Editing a nanobody against a fish J domain-containing protein

The target is a J domain-containing protein from ray-finned fish (Actinopterygii), possibly just one domain of it.

Target sequence: MVSEPLYKSKTGYYEILDVVPGATQAQIKTAYYKQSFIYHPDRNAGSDAATVRFSEINEAYTVLGNKALRRKYDRGCG

Starting nanobody, numbered sequentially along the chain: QVQLVESGGGLVQAGGSLRLSCAASGFEDPIGYMYWYRQAPGKEREWVAAISDDEREIEYADSVKGRFTISRDNAKNTVYLQMNSLKPEDTAVYYCYVHDLKDYWGQGTQVTVSA

Folding the sequences together gives this model.
Amino acid sequence: MVSEPLYKSKTGYYEILDVVPGATQAQIKTAYYKQSFIYHPDRNAGSDAATVRFSEINEAYTVLGNKALRRKYDRGCG
Amino acid sequence: QVQLVESGGGLVQAGGSLRLSCAASGFEDPIGYMYWYRQAPGKEREWVAAISDDEREIEYADSVKGRFTISRDNAKNTVYLQMNSLKPEDTAVYYCYVHDLKDYWGQGTQVTVSA
């Protein structure tokens, strides 16, 4: 399955983590942990949909959890 | 360097109790959700309990509800599992687990419950 890169949208990663674009780094971290728990493959019987979502959550946090990468992401969206 | 170190396992008679601990180090504070898993001989590793970073969300596998209690001490970066009314079916290696971009596992601690 091929999907459009979410990091090109200002709200893509924020929507994945279920946080507002103005969220603090602490709020992003808390949201990441919660979303990771909700979609953890072990809690979802290994469903393909949950596993894809879990991967998206980790990608989102790789960017939004890093101040420098977040700044670049926010500027690229425009 | 990230470490998870379990302790408190041992041999106990059915109906007895044990308290497991897992000390975490090397993570940025606060450590996220902390989990207990277990693996019995010849079986797949299974989730047992989880507790959120702020301690407000706590969940248990059905097989341990009412008998096991998870708690954490964030000042010590330690998660606990109080295991009461132990059964032979609870015999397993118990693992501490954290997910923070990667999966982090402890070495495990053996719990053996004799009839």

All structures and changes in binding described here are predictions, not measurements.

Round 1. The edit is proline 30 to valine, in the binder's CDR1 loop, where the proline only grazes target Lys29 and Tyr33. One would expect this variant to bind more weakly than the starting nanobody, which remains the working design. Valine makes the same faint contacts, and binder Asp29 even gains a salt bridge to target Lys29. The contacts do not explain the loss, though proline may help by stiffening the loop.

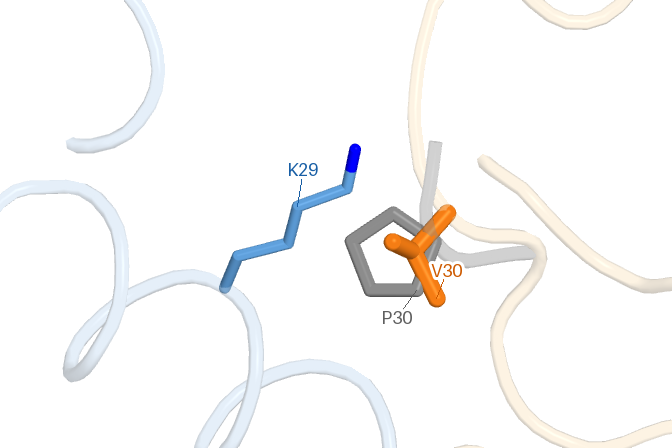
Proline 30 to valine beside target Lys29, with the old side chain gray, the new one orange and target residues blue. The close-ups each come from a single predicted structure, whose polar contacts are dashed; the description keeps to bonds found in a majority of the models.

Round 2. Next comes tyrosine 33 to methionine, also in CDR1. This tyrosine rests against target Tyr33, Lys34 and Phe37, all on one helix. The computed call on binding is strongly unfavorable, and the edit is dropped. Methionine reaches both aromatic rings but loses target Lys34. A flexible chain with no hydrogen-bond donor may fit this surface poorly.

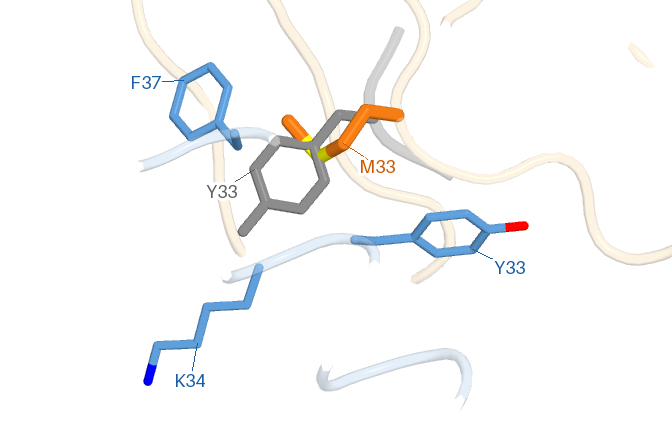
Tyrosine 33 to methionine, with target Tyr33, Lys34 and Phe37.

Round 3. In CDR3, the edit is histidine 99 to phenylalanine. The histidine hydrogen-bonds to target Tyr32 and Asn58 and lies against target Phe54. The change is predicted to leave the binder far less able to bind, so histidine stays. No reliable bound structure emerges. Phenylalanine offers a ring without the nitrogens that make those hydrogen bonds, which probably accounts for the drop.

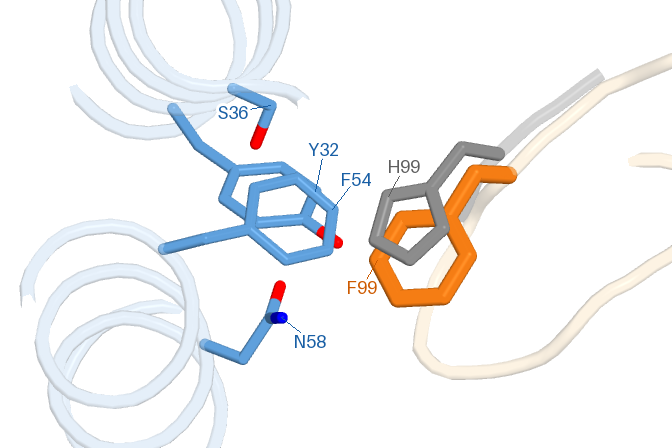
Histidine 99 to phenylalanine, with target Tyr32, Phe54 and Asn58.

Round 4. This round changes leucine 101 to threonine in CDR3. The leucine's backbone hydrogen-bonds to target Tyr32, while its side chain nestles against target Asn58 and Tyr61. Predicted binding gets much worse, and leucine is kept. Threonine preserves the backbone bond but loses the packing, suggesting that it is too short and polar to fill this spot.

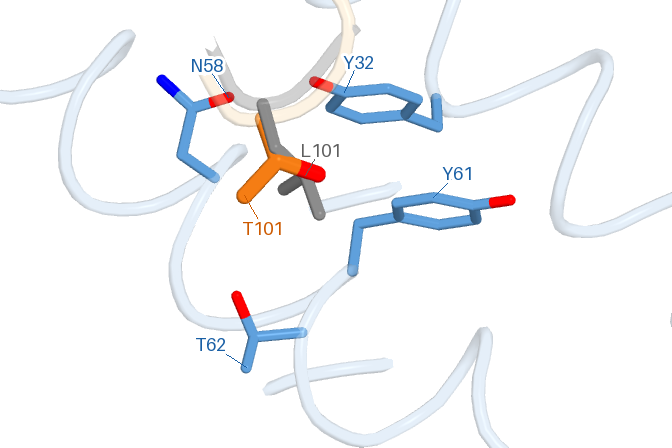
Leucine 101 to threonine, with target Tyr32, Asn58 and Tyr61.

Round 5. In CDR2, the edit is aspartate 53 to tryptophan. The aspartate hardly reaches target Thr30 and Tyr33. The variant probably binds better, according to the prediction, and becomes the working design. Tryptophan settles against both target residues. Its broad ring likely buries helix surface that a small, charged side chain leaves uncovered.

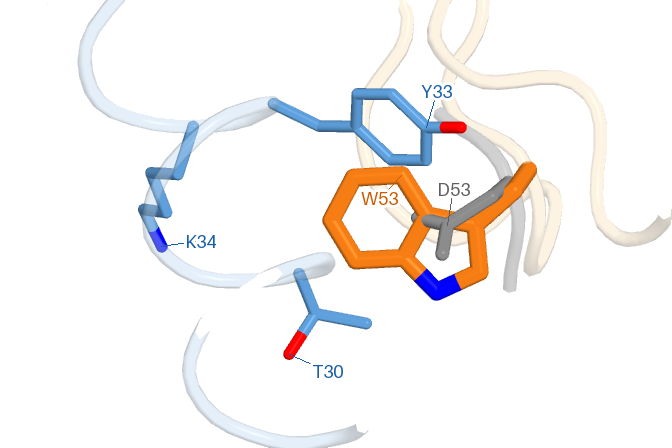
Aspartate 53 to tryptophan, with target Thr30, Tyr33 and Lys34.

Round 6. The edit is glycine 32 to proline, at a CDR1 position that just brushes target Tyr33. One would expect much weaker binding than with the working design, which is left unchanged. The variant cannot be placed on the target with confidence. Proline restricts the backbone far more than glycine does, and the resulting shape may not suit its present neighbors.

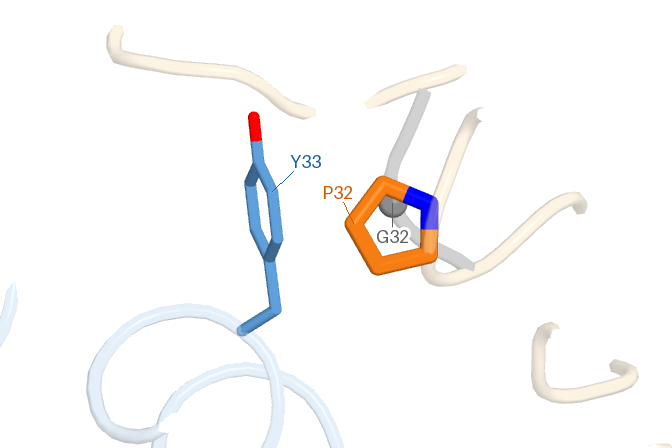
Glycine 32 to proline, beside target Tyr33.

Round 7. Two edits come together: tyrosine 35 to serine in CDR1 and glutamate 57 to leucine in CDR2. The tyrosine leans on target Phe37, and the glutamate forms a salt bridge with target Lys34. The computed verdict is strongly unfavorable, and neither edit is kept. Serine makes no lasting contact, and leucine trades the salt bridge for packing on target Phe37. Binder Trp47 reaches target Arg43, but binder Tyr33 and Asp100 both lose hold of target Tyr33. That wider shift may matter, and neither edit can be blamed alone.

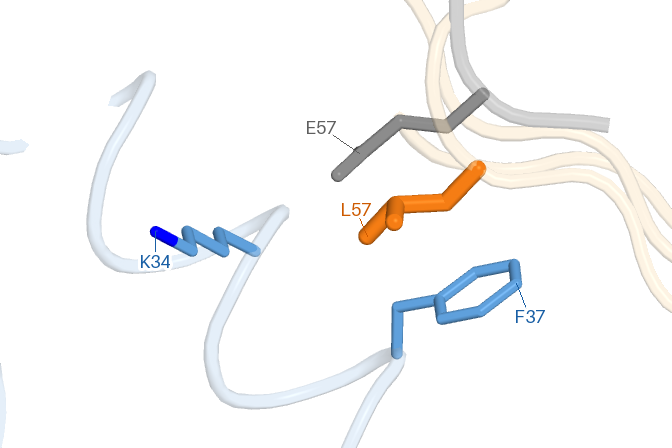
Glutamate 57 to leucine, with target Lys34 and Phe37.

Round 8. This round pairs tyrosine 33 to asparagine in CDR1 with aspartate 100 to tyrosine in CDR3. Binder Tyr33 lies against target Tyr33, Lys34 and Phe37, while the aspartate hydrogen-bonds to target Tyr33. The pair is predicted to leave the binder better able to bind, and both edits enter the working design. Asparagine keeps contact with target Phe37 and hydrogen-bonds to target Ser36 and the backbone of target Tyr33. The new Tyr100 packs among target Tyr32, Tyr33 and Tyr61, hydrogen-bonding to the last. Binder Trp53 now reaches target Lys34, while binder Glu57 loses its salt bridge there. Added aromatic packing and well-placed polar bonds plausibly outweigh that loss, though the credit cannot be divided.

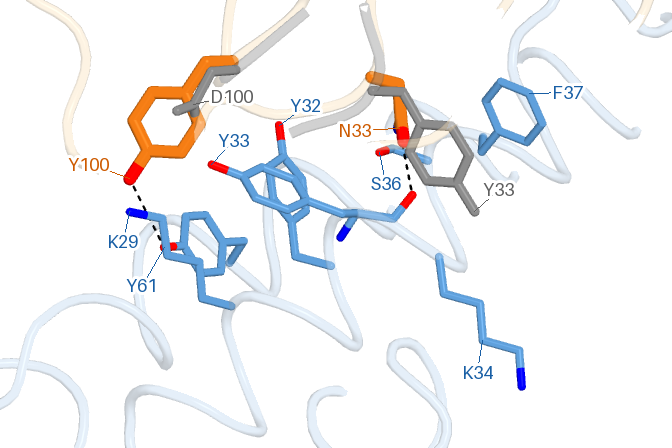
Aspartate 100 to tyrosine and tyrosine 33 to asparagine, with target Tyr32, Tyr33, Ser36, Phe37 and Tyr61.

Round 9. The edits, asparagine 33 to tyrosine and tryptophan 53 to aspartate, restore two starting residues. The asparagine holds the hydrogen bonds just described, and the tryptophan covers target Thr30, Tyr33 and Lys34. Modelled binding gets worse, so both reversals are discarded. Tyrosine packs on target Tyr33 and Phe37 without those bonds, and aspartate scarcely meets the target. The salt bridge from binder Glu57 returns but apparently cannot compensate. Binder Tyr100 is present throughout, so at least one of Asn33 and Trp53 seems to add something beyond it.

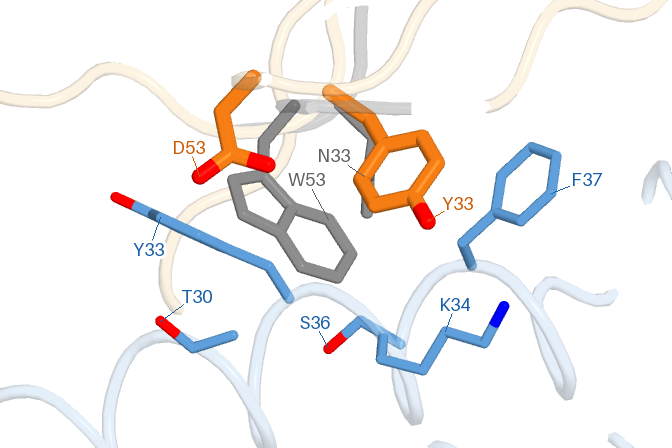
Asparagine 33 to tyrosine and tryptophan 53 to aspartate, with target Thr30, Tyr33, Lys34, Ser36 and Phe37.

Round 10. Two CDR1 edits are combined: glycine 32 to proline and tyrosine 35 to serine. The glycine skims target Tyr33, and the tyrosine now rests on target Phe37 and His40. This variant is predicted to bind better, and it becomes the working design. Proline packs on target Tyr33. Serine only grazes target Arg43, but binder Trp47 and Ala50 now pack against that arginine, perhaps because the bulky tyrosine is gone. Binder Asn33 gives up its bond to target Ser36. Both edits appeared in poorer variants earlier, so their value seems to depend on each other or on the changes made in round 8.

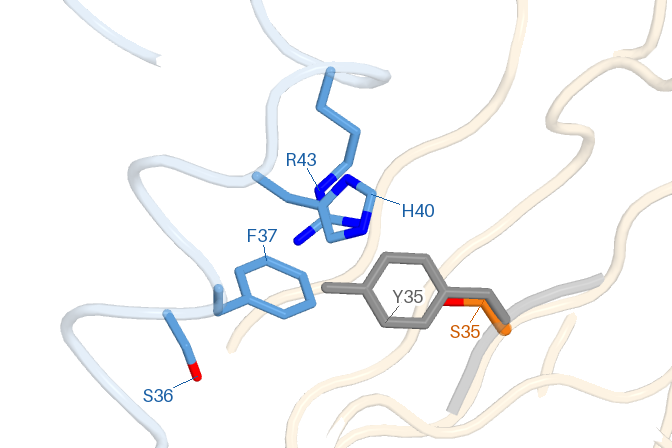
Tyrosine 35 to serine, with target Phe37, His40 and Arg43.

Round 11. The edits are glutamate 57 to isoleucine in CDR2 and leucine 101 to histidine in CDR3. The glutamate now lies against target Phe37, and the leucine against target Tyr61, with its backbone still bonded to target Tyr32. One would expect far weaker binding, and the working design stands. No dependable complex is found. A polar ring may be a poor substitute for leucine, but the isoleucine could also contribute.

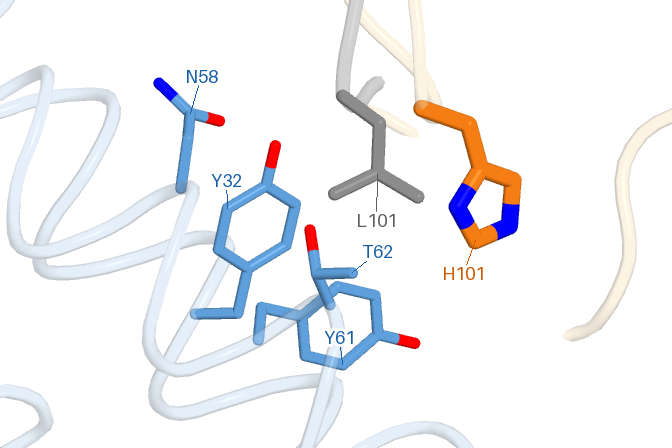
Leucine 101 to histidine, overlaid on the working design's pose, with target Tyr32, Asn58 and Tyr61.

Round 12. Here proline 30 to lysine accompanies leucine 101 to phenylalanine. The proline now packs on target Lys29 and Tyr33, with a backbone hydrogen bond to the latter, and the leucine sits against target Tyr61. The predicted effect on binding is strongly unfavorable, and both edits are set aside. With the bound structure uncertain, explanations are tentative: lysine brings a positive charge near target Lys29, and phenylalanine may be too bulky for leucine's place.

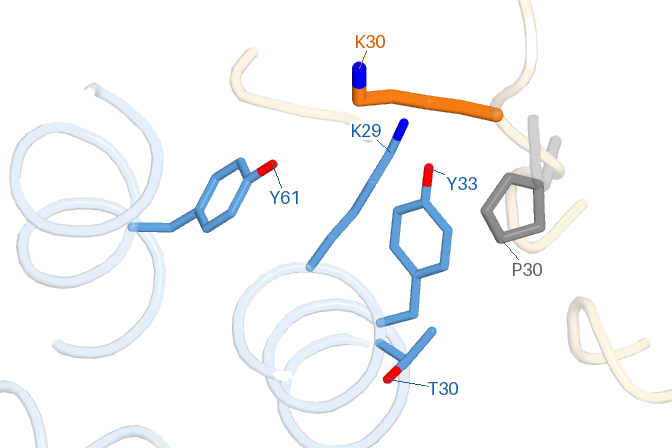
Proline 30 to lysine, overlaid on the working design's pose, with target Lys29, Thr30 and Tyr33.

Round 13. The edits are asparagine 33 to threonine and leucine 101 to alanine. The asparagine bonds to the backbone of target Tyr33 and touches target Phe37, while the leucine contacts target Tyr32 and Tyr61. The pair is expected to leave the binder much less able to bind, and is not kept. The model finds no convincing arrangement. Both replacements are shorter, so either may fall short of its partners.

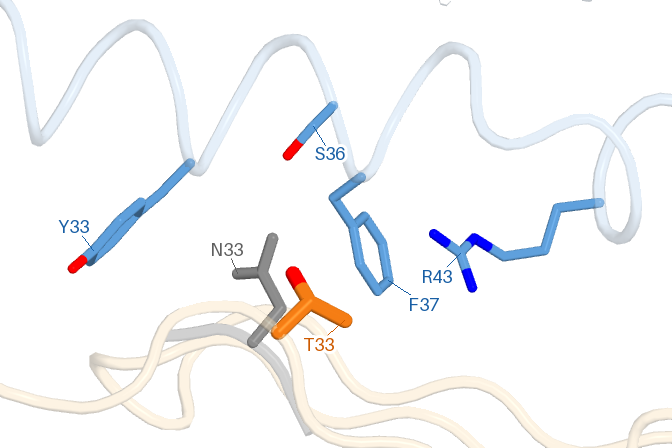
Asparagine 33 to threonine, with target Tyr33, Ser36 and Phe37.

Round 14. This round makes proline 32 to valine and glutamate 57 to phenylalanine. The old residues pack on target Tyr33 and Phe37, respectively. Predicted binding gets worse, so the working design stays. Each new side chain keeps the same partner, but binder Glu28 and Asp29 lose their backbone hydrogen bonds to target Lys29, and binder Pro30 slips off it. Binder Asp29 gains packing and a salt bridge there instead. CDR1 may be less well positioned without Pro32, although the phenylalanine's effect cannot be separated out.

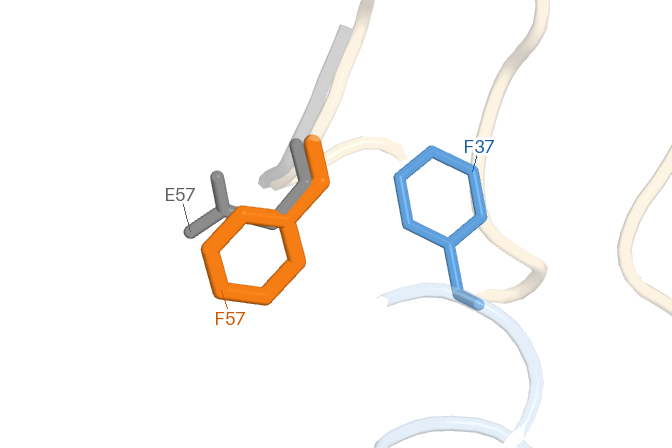
Glutamate 57 to phenylalanine, beside target Phe37.

Round 15. The edits are asparagine 33 to methionine and glutamate 57 to leucine. Both old residues touch target Phe37, and the asparagine also bonds to the backbone of target Tyr33. The variant probably binds much worse, by prediction, and is dropped. Its placement on the target is unresolved. Methionine cannot supply asparagine's hydrogen bond, and extra hydrophobicity near target Phe37 does not appear to make up for it.

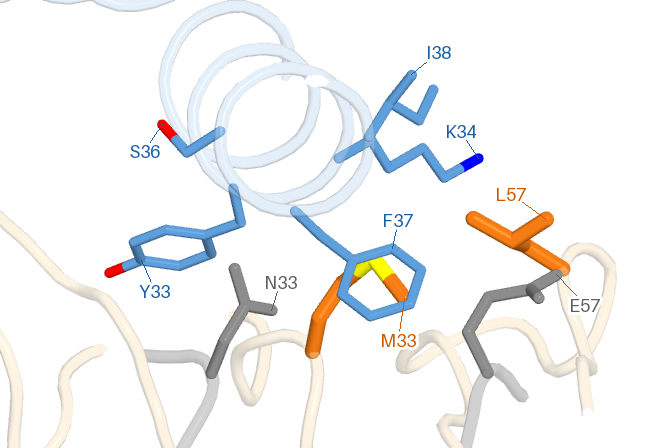
Asparagine 33 to methionine and glutamate 57 to leucine, with target Tyr33, Lys34 and Phe37.

Round 16. The edit is leucine 101 to proline, at the CDR3 position that packs on target Tyr61 and bonds through its backbone to target Tyr32. One would expect far weaker binding, so leucine remains. Proline makes only glancing contact with target Tyr32 and Asn58. It has no backbone amide hydrogen to donate and lacks leucine's reach, which likely explains why both interactions disappear.

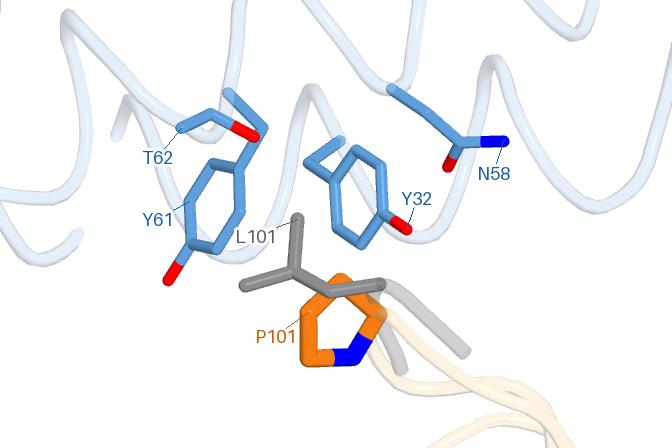
Leucine 101 to proline, with target Tyr32, Asn58 and Tyr61.

Round 17. Two CDR3 edits are made: histidine 99 to glycine and leucine 101 to arginine. The histidine bonds to target Tyr32 and Asn58 and packs on target Phe54 and Asn58, while the leucine contacts target Tyr32 and Tyr61. The computed call is strongly unfavorable, and neither is adopted. No trustworthy complex results. Glycine removes the histidine side chain altogether, and arginine puts a long, charged chain where a compact hydrophobic one sat, so either could be responsible.

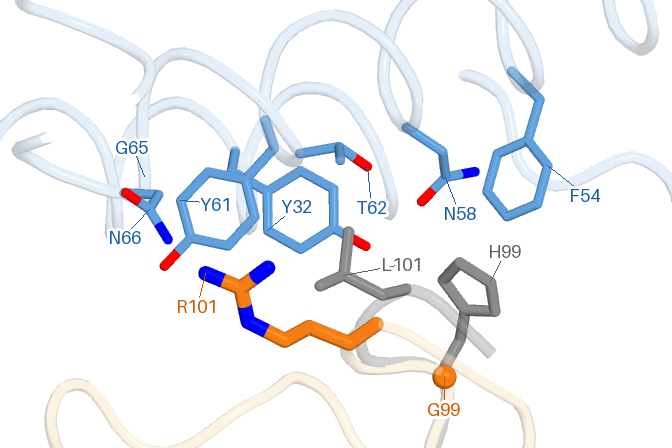
Leucine 101 to arginine and histidine 99 to glycine, overlaid on the working design's pose, with target Tyr32, Phe54, Asn58 and Tyr61.

The best design overall is the one from round 10, carrying Pro32, Asn33, Ser35, Trp53 and Tyr100. It is predicted to bind far better than the starting nanobody, and its interface is modelled with confidence.

Final sequence: QVQLVESGGGLVQAGGSLRLSCAASGFEDPIPNMSWYRQAPGKEREWVAAISWDEREIEYADSVKGRFTISRDNAKNTVYLQMNSLKPEDTAVYYCYVHYLKDYWGQGTQVTVSA

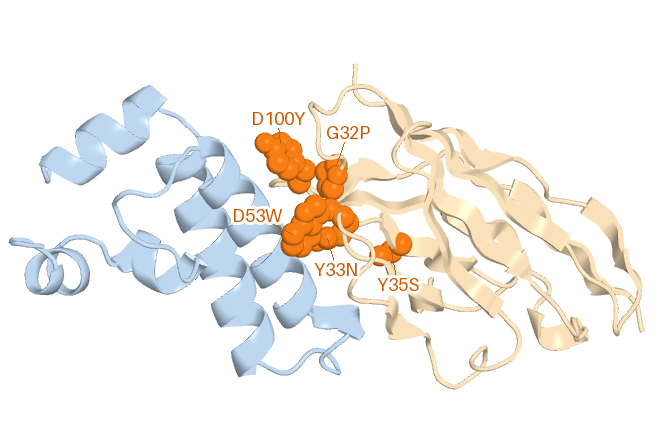
The whole final complex, with the target pale blue, the binder pale orange and the side chains that differ from the start shown as orange spheres.

Against this target, the predictions favor a CDR3 fitted around target Tyr32, Phe54, Asn58 and Tyr61. That means a hydrogen-bonding ring at binder His99, an aromatic at Tyr100, and a medium-sized hydrophobic side chain with a free backbone amide at Leu101. Along the target helix from Lys29 to Phe37, they favor a broad ring at binder Trp53, prolines at 30 and 32, and a small amide at Asn33 that reaches the target backbone. A small residue at binder position 35 appears to let Trp47 and Ala50 meet target Arg43, but Ser35 and Pro32 are favored only together, in the later design. Binder Tyr37, Glu59 and Tyr97, never edited, add polar contacts with target Asp42, Arg43 and His40, respectively.

The predictions argue against replacing binder His99 or Leu101, and against methionine at 33. Hydrophobic replacements for binder Glu57 appear only in poorer variants, though always alongside another edit. Nor is a gained salt bridge enough in itself, since several variants add one and still lose predicted affinity.